The starting design was an 80-residue minibinder modelled against DNA polymerase subunit beta from the TACK group, possibly a single domain of that protein. All structures and effects described here came from prediction rather than measurement and may not reflect real binding.

Target sequence: MQRNIPEKIIKTIERLISELSKKYKIKEVYLFGSYAKGVWIKTSDIDLVVVSDDFEGIDFMTRLDIINRIIWEKRIRPFIEVIPLTPKELEEKKKYSAVIMDAKKYWIRIL

Starting binder sequence: MITLEEFKDALDEDPMEVLPFISSDSVKDPKEFISFLKEALEILESSDLDEDESKGDGPTKKALRNNIELRLSYAEKKVQ

Predicted structure:
Amino acid sequence: MQRNIPEKIIKTIERLISELSKKYKIKEVYLFGSYAKGVWIKTSDIDLVVVSDDFEGIDFMTRLDIINRIIWEKRIRPFIEVIPLTPKELEEKKKYSAVIMDAKKYWIRIL
Amino acid sequence: MITLEEFKDALDEDPMEVLPFISSDSVKDPKEFISFLKEALEILESSDLDEDESKGDGPTKKALRNNIELRLSYAEKKVQ
Repeated sequence: MQRNIPEKIIKTIERLISELSKKYKIKEVYLFGSYAKGVWIKTSDIDLVVVSDDFEGIDFMTRLDIINRIIWEKRIRPFIEVIPLTPKELEEKKKYSAVIMDAKKYWIRIL
Repeated sequence: MITLEEFKDALDEDPMEVLPFISSDSVKDPKEFISFLKEALEILESSDLDEDESKGDGPTKKALRNNIELRLSYAEKKVQ
């Protein structure tokens, strides 16, 4: 459900997913934060949970490094904060992570 | 190889350019990386970057704080 999300933001998200898909089979993508809540301002950051089985065996900090490098190299703007998880890690965080427990109440599935 | 002055200059010019400095391979020694991140966080907090408004569609102060703090937490756990 994407009715309140600016097209520029959707295109930026799709650009990142396209770049990540060159390396990983992306299973699920959820938009959360201000854009998902509909309380965004023009300069708000984009917040995503990105889910892939291919993150298995890659430590979390390395996942962040890879994603931030893609964003930087490909000049993907506005900035996207990504939480890169395996499906198992997502299910665990739904139970124990304050951020995910709150976000799942309203997040928007993009993929 | 990286310096706090270079981090500060990047932050002032275009916050997106900060991303390479906070990468886990930017400083070879893990304890030096932790120290760098702590000092970078202090520079970020004292900067005039707005909490919720980006500069040039780069990360907001809030987004950079979140990124640095997450990396710091992870890095500190690995050296203990």

The binder's second helix lay against target Asn68, Ile71, Trp72 and Phe79, with binder Asp14 just ahead of it reaching target Arg77. A long binder loop ran past target Thr43, Asp45 and the stretch from Arg77 to Phe79. The fourth helix covered target Phe60, Met61 and Leu64 and formed a salt bridge to target Asp65. This design served as the first lead.

The first design was G58A+R71Q. Binder Gly58, in the long loop, only grazed target Asp45, Arg77 and Phe79, while binder Arg71 rested on target Met61 and Leu64 and paired with Asp65. Predicted binding was sharply reduced. No reliable placement emerged. Glutamine cannot form a salt bridge, and alanine may have restricted a backbone turn that glycine allowed.

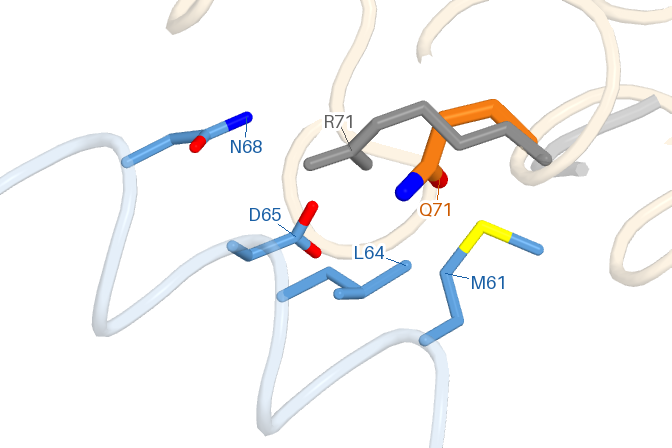
R71Q overlaid on the earlier pose near target Met61, Leu64, Asp65 and Asn68, with the old side chain gray, the new one orange and target residues blue. The close-ups each come from a single predicted structure, whose polar contacts are dashed; the description keeps to bonds found in a majority of the models.

D14Y+N66K replaced binder Asp14, which paired with target Arg77, and binder Asn66, which skimmed target Glu81 from the fourth helix. The design underperformed in silico. Lys66 found a salt bridge with target Asp47, but Tyr14 held no lasting contact, suggesting that the new charge pair did not compensate for the old one.

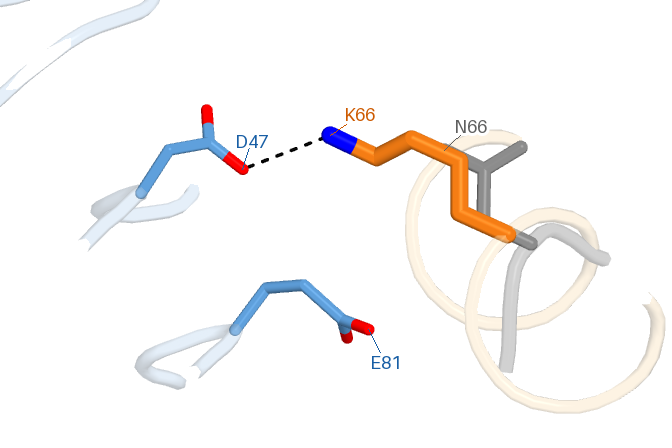
N66K beside target Asp47 and Glu81.

In M16E+Y74F, the residues exchanged were binder Met16, nestled against target Ile71, Arg77 and Phe79, and binder Tyr74, lying over target Phe60 and Met61. The pair was predicted to be very damaging. Glu16 bridged to target Arg77 and touched Trp72 but left Ile71 and Phe79, while Phe74 kept its neighbors and added target Asp59. A charge may have been costly in the partly greasy site around binder position 16.

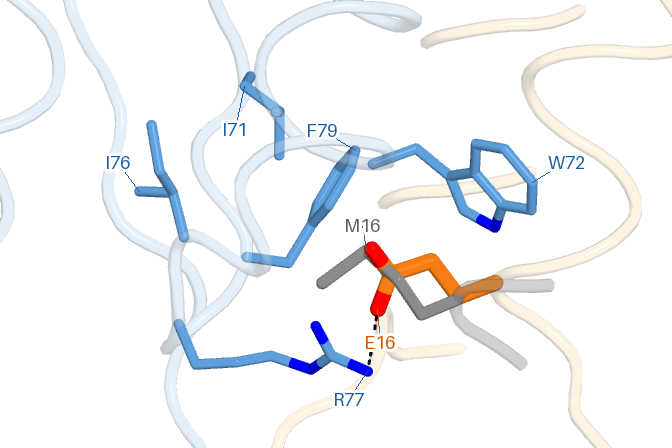
M16E among target Ile71, Trp72, Ile76, Arg77 and Phe79.

Next came E17I+G58N, altering binder Glu17, which hydrogen-bonded to target Trp72, and the lightly engaged binder Gly58. This design fell far short of the current lead in silico and could not be placed with confidence. Isoleucine cannot accept a hydrogen bond from tryptophan, and the loop may again have needed glycine's flexibility.

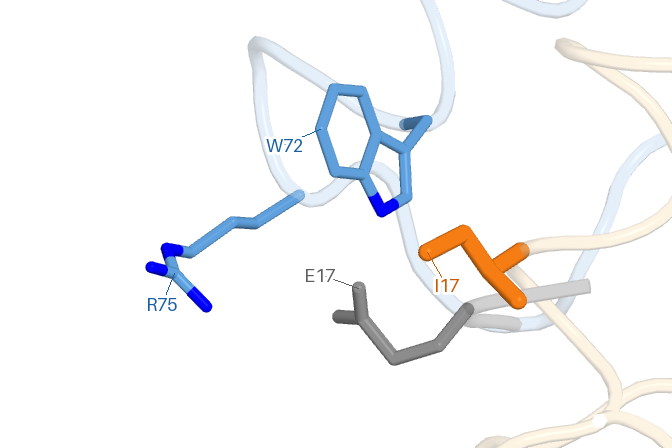
E17I with target Trp72 and Arg75.

R71T+K78R changed binder Arg71, the partner of target Asp65, and binder Lys78, which brushed target Asp59. Predicted binding dropped steeply. The binder adopted a different pose, with Thr71 just reaching target Ile108 and Arg78 bonding to the backbone of target Arg109 despite their like charges. Losing the Asp65 salt bridge plausibly loosened the original arrangement.

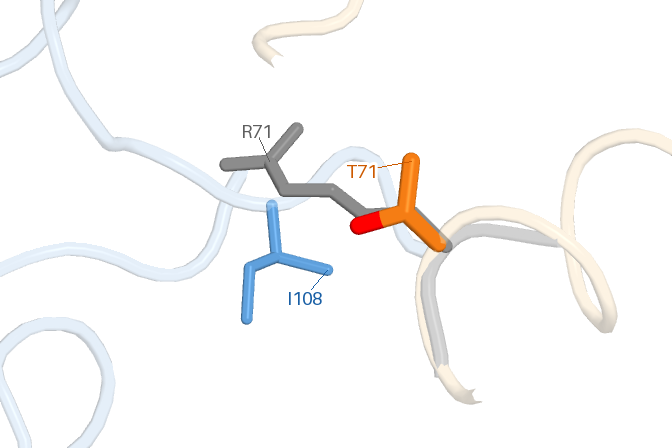
R71T near target Ile108, with the old binder overlaid on the new pose.

M16I+E17Q edited neighbors in the second helix: binder Met16, touching target Ile71, Arg77 and Phe79, and binder Glu17, bonded to target Trp72. Binding was predicted to be reduced. Gln17 preserved the hydrogen bond, but Ile16 retained only target Phe79, perhaps because a shorter, branched side chain could not reach across the site.

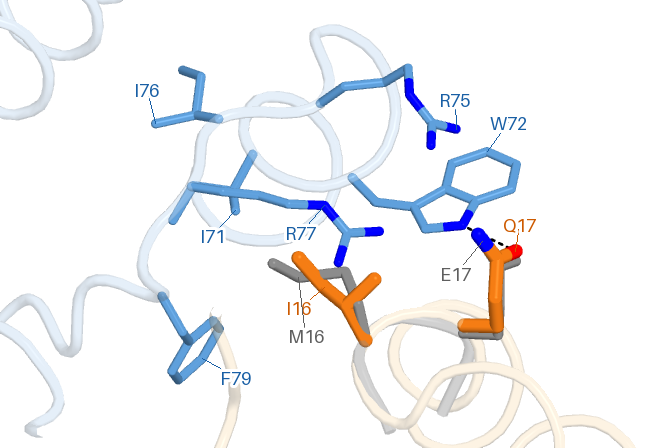
M16I and E17Q facing target Ile71, Trp72, Arg75, Ile76, Arg77 and Phe79.

S24T+D52E involved two loop positions. Binder Ser24 touched target Met61 and hydrogen-bonded to Asp65 through backbone and side chain, while binder Asp52 lay at the fringe of target Ile41, Thr43 and Ser44. The design outperformed the current lead in silico and replaced it. Thr24 kept those hydrogen bonds and sat against target Asp65 instead of Met61, which binder Leu70 now reached. Glu52 stayed peripheral. Threonine may have fitted more snugly while preserving the hydroxyl, although neither edit was tested alone.

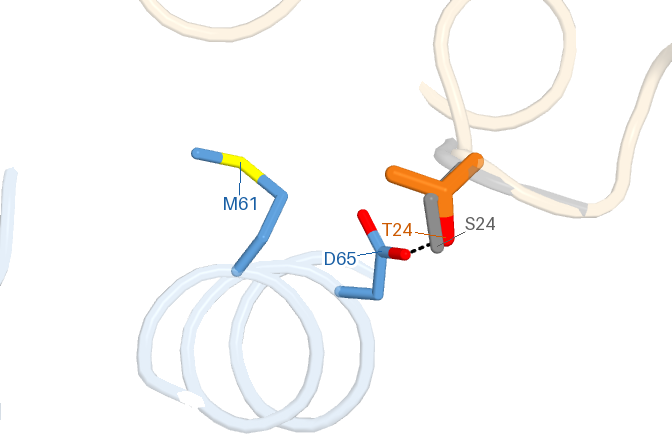
S24T next to target Met61 and Asp65.

L19F+D57E enlarged binder Leu19, which contacted target Asn68 and Phe79, and binder Asp57, which paired with target Lys8, lay along Arg77 and Pro78, and bonded backbone to backbone with Phe79. The edits were predicted to be damaging. Both new residues kept the same partners and further contacts appeared elsewhere, so the contacts did not explain the decline.

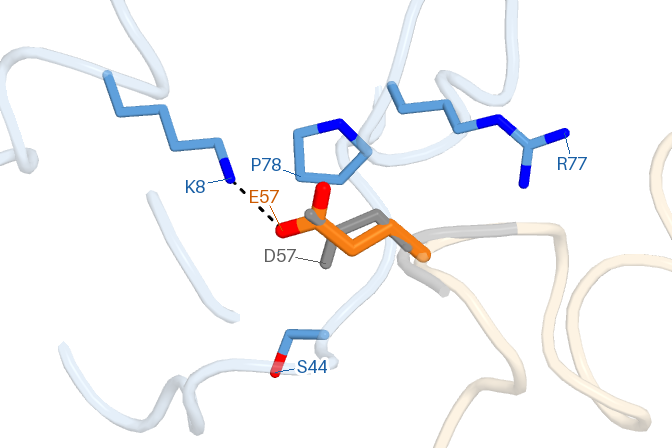
D57E amid target Lys8, Ser44, Arg77 and Pro78.

M16Q+G56N took binder Met16 from its site by target Ile71, Arg77 and Phe79, and added a side chain at binder Gly56, whose backbone bonded to Arg77. Predicted binding improved, and this became the current lead. Gln16 hydrogen-bonded to the backbone of target Ile76 while leaning on Arg77, and Asn56 kept the backbone bond. A long, neutral amide may have suited this site by satisfying a backbone group that neither glutamate nor isoleucine had engaged.

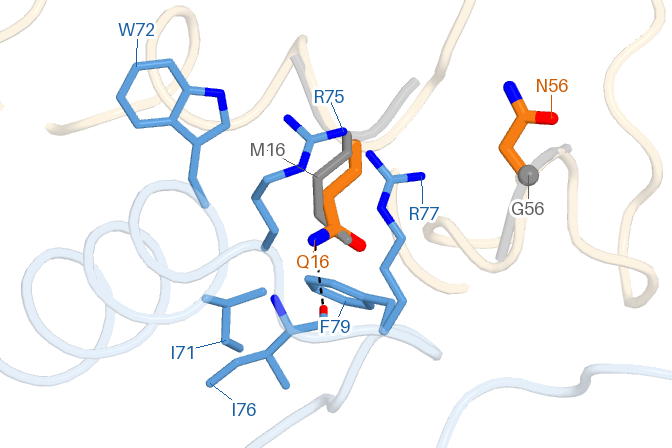
M16Q and G56N with target Ile71, Trp72, Arg75, Ile76, Arg77 and Phe79.

A63E+Y74R put charges into the fourth helix, where binder Ala63 sat against target Phe79 and Glu81, and binder Tyr74 now bonded to target Asp59 and touched Met61. The design underperformed badly in silico, with no trustworthy binding mode. Glu63 would have faced target Glu81 and nearby Asp45, making repulsion a likely contributor.

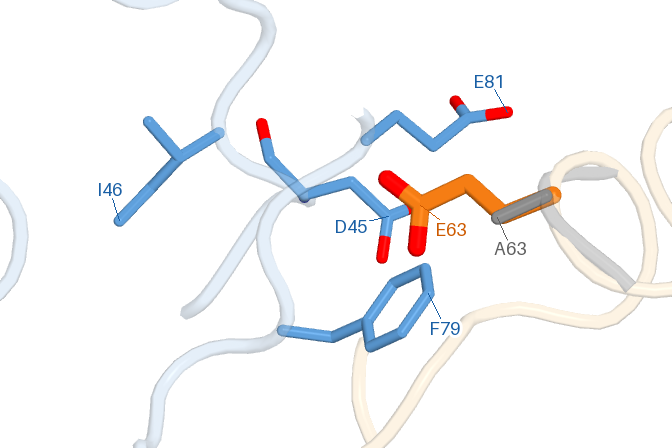
A63E overlaid on the earlier pose near target Asp45, Ile46, Phe79 and Glu81.

D57K+T60N altered the long loop at binder Asp57, the partner of target Lys8, and binder Thr60, which held target Asp45 through backbone and side-chain hydrogen bonds. A large reduction in binding was predicted. Lys57 kept the backbone bond to target Phe79 but brought positive charge close to Lys8, and Asn60 only skirted target Thr43 and Asp45. Turning attraction into repulsion probably accounted for part of the loss.

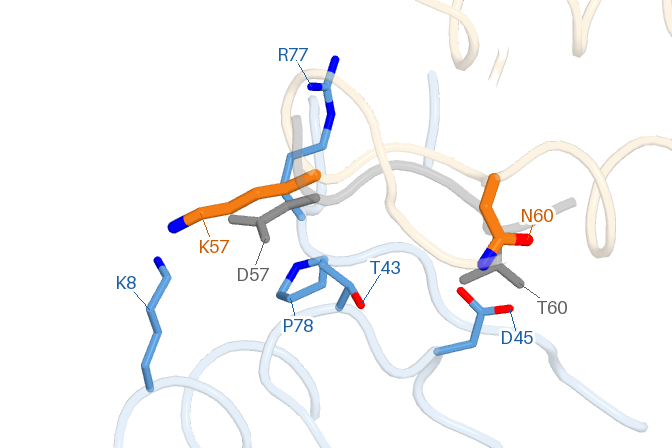
D57K and T60N near target Lys8, Thr43, Asp45, Arg77 and Pro78.

T24S+T60P restored serine in place of binder Thr24, bonded to target Asp65, and replaced binder Thr60, bonded to target Asp45. The combination was predicted to be highly damaging. Ser24 recovered its original contacts, whereas Pro60 touched target Asp45 without hydrogen bonding. Proline has neither a hydroxyl nor a backbone NH and may also have distorted the loop, though the return to serine could have contributed.

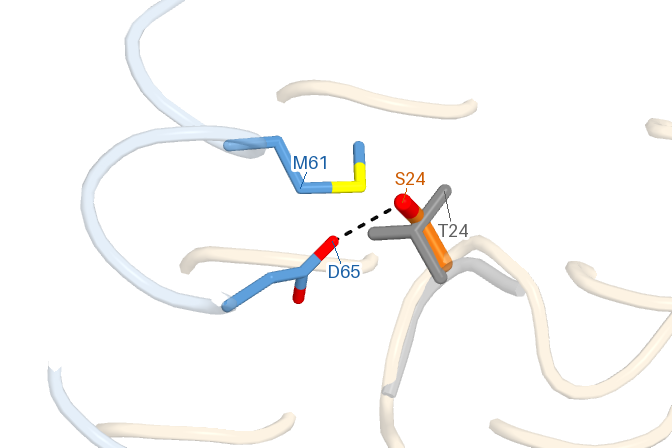
T24S alongside target Met61 and Asp65.

With E17D+R71F, the edits fell on binder Glu17, bonded to target Trp72, and binder Arg71, which touched target Met61 and paired with Asp65. Predicted binding was greatly reduced. Asp17 maintained its hydrogen bond, and Phe71 spread over target Met61, Leu64 and Asp65. Nonpolar contact appeared to be a poor substitute for a positive charge beside that aspartate.

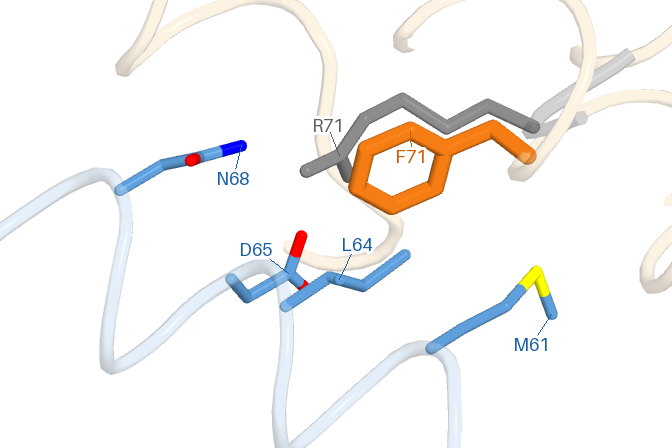
R71F against target Met61, Leu64, Asp65 and Asn68.

D14I+N56A changed two binder residues that held target Arg77, Asp14 by a salt bridge and Asn56 through its backbone. In silico, the design underperformed by a wide margin. Ala56 retained the backbone bond, but Ile14 hardly reached the arginine and binder Gln16 no longer rested on it. As with tyrosine at position 14, the missing negative charge was a plausible cause.

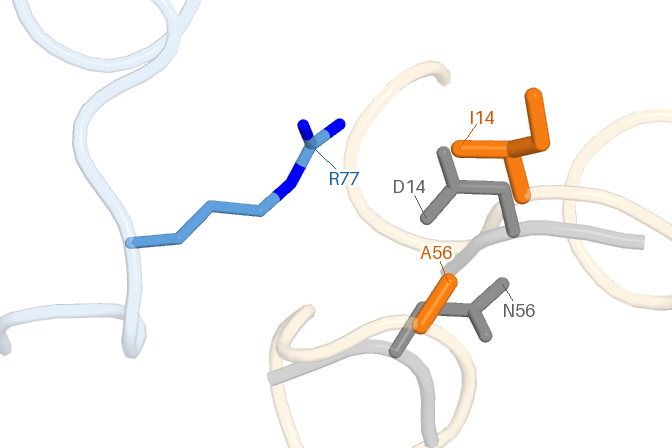
D14I and N56A around target Arg77.

S54L+R71Y replaced binder Ser54, a loop residue bonded to the backbone of target Thr43, and binder Arg71, paired with target Asp65. These edits were predicted to be severely damaging, and the binder's position became uncertain. Leucine lacked serine's hydroxyl and tyrosine lacked arginine's charge, so separate polar anchors may have failed together.

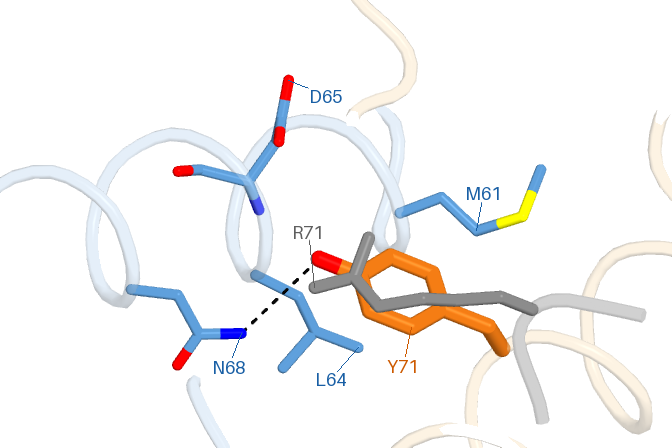
R71Y with target Met61, Leu64, Asp65 and Asn68.

M1Q+N67Q changed binder Met1, which had no persistent contact with the target, and binder Asn67, which bonded to target Asn68 from the fourth helix. The pair was predicted to be advantageous and was carried forward as the current lead. Gln1 remained unengaged. Gln67 bonded to both target Asn68 and Glu81 and lay against Phe79, and binder Asn66 also gained a bond to Glu81. Glutamine's extra reach was the likelier source of the gain.

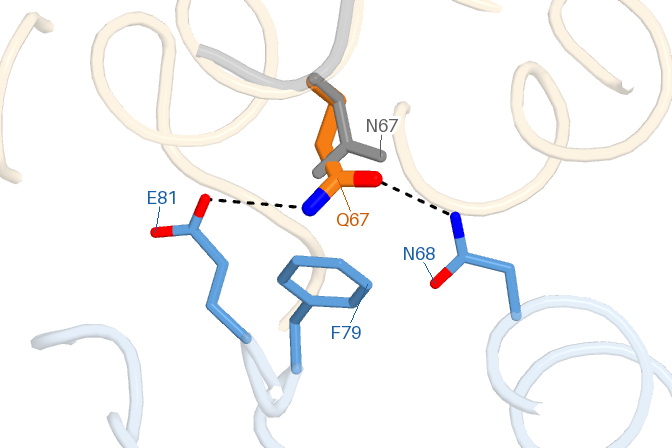
N67Q among target Asn68, Phe79 and Glu81.

D57Y+Q67K exchanged binder Asp57, paired with target Lys8, and binder Gln67, spanning target Asn68, Phe79 and Glu81. The design heavily underperformed the current lead in silico. It had no dependable pose. Tyrosine could not replace the salt bridge, and lysine, which only donates hydrogen bonds, may have been unable to reproduce the amide's network.

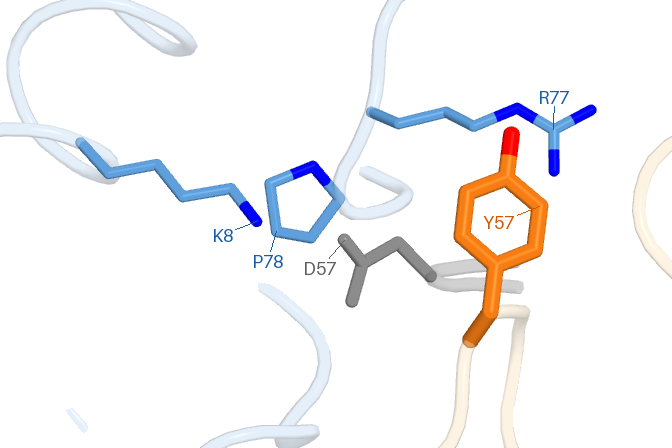
D57Y overlaid on the earlier pose near target Lys8, Arg77 and Pro78.

E53K+A63I edited binder Glu53, resting on target Thr43, and binder Ala63, against target Phe79 and Glu81. Predicted binding was essentially unchanged, and the current lead was kept. Lys53 made only glancing contact with target Ile41 and Thr43. Ile63 added contact with target Asp45 while binder Thr60 lost its hold there, so gain and loss may have cancelled.

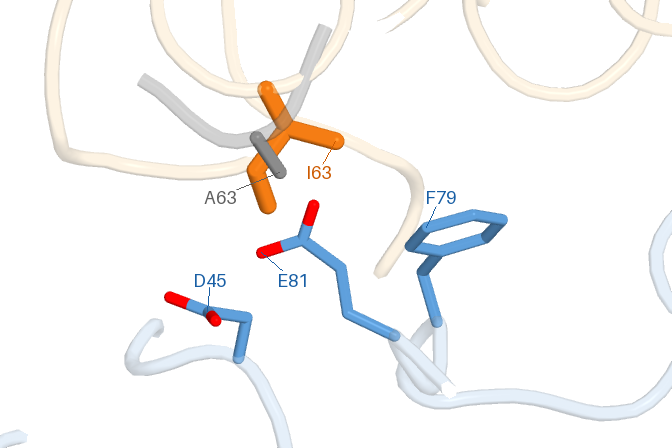
A63I beside target Asp45, Phe79 and Glu81.

The best design overall carried M1Q+M16Q+S24T+D52E+G56N+N67Q. It far outperformed the starting design in silico, and its interface was predicted with confidence.

Final binder sequence: QITLEEFKDALDEDPQEVLPFISTDSVKDPKEFISFLKEALEILESSDLDEEESKNDGPTKKALRNQIELRLSYAEKKVQ

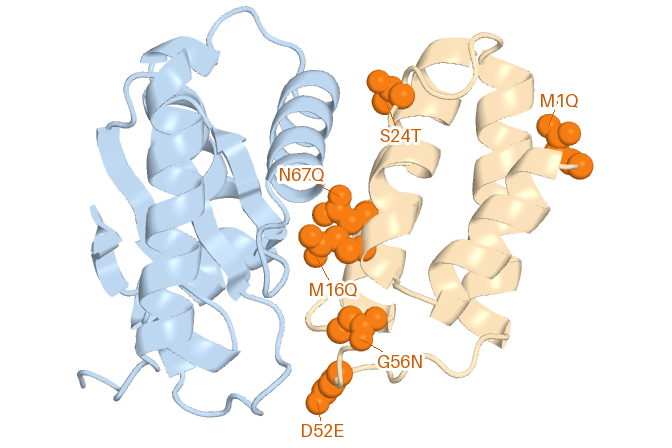
The final complex, with the target pale blue, the binder pale orange and side chains that differ from the start shown as orange spheres.

Because edits came in pairs, preferences at single positions remained inferences. The predictions favored a binder with complementary charges at its anchors: Asp14 for target Arg77, Asp57 for target Lys8 and Arg71 for target Asp65. Every design that replaced one of these underperformed in silico. Long, neutral amides were favored at binder positions 16 and 67, reaching the target's Ile76 backbone and its Asn68 and Glu81, respectively. Binder Thr24 and Ser54 supplied small hydroxyl side chains for target Asp65 and Thr43, and Glu17 accepted a hydrogen bond from target Trp72. Binder Thr60 suited target Asp45, although its contacts there could be lost without a predicted penalty when isoleucine occupied position 63.

Around target Phe79 and Trp72, the favored designs kept modest nonpolar side chains at binder Leu19, Pro20, Pro59 and Ala63. The predictions argued against replacing binder Gly58, putting proline at position 60, setting like charges opposite target Lys8 or Glu81, and trading a salt bridge for a larger hydrophobic side chain.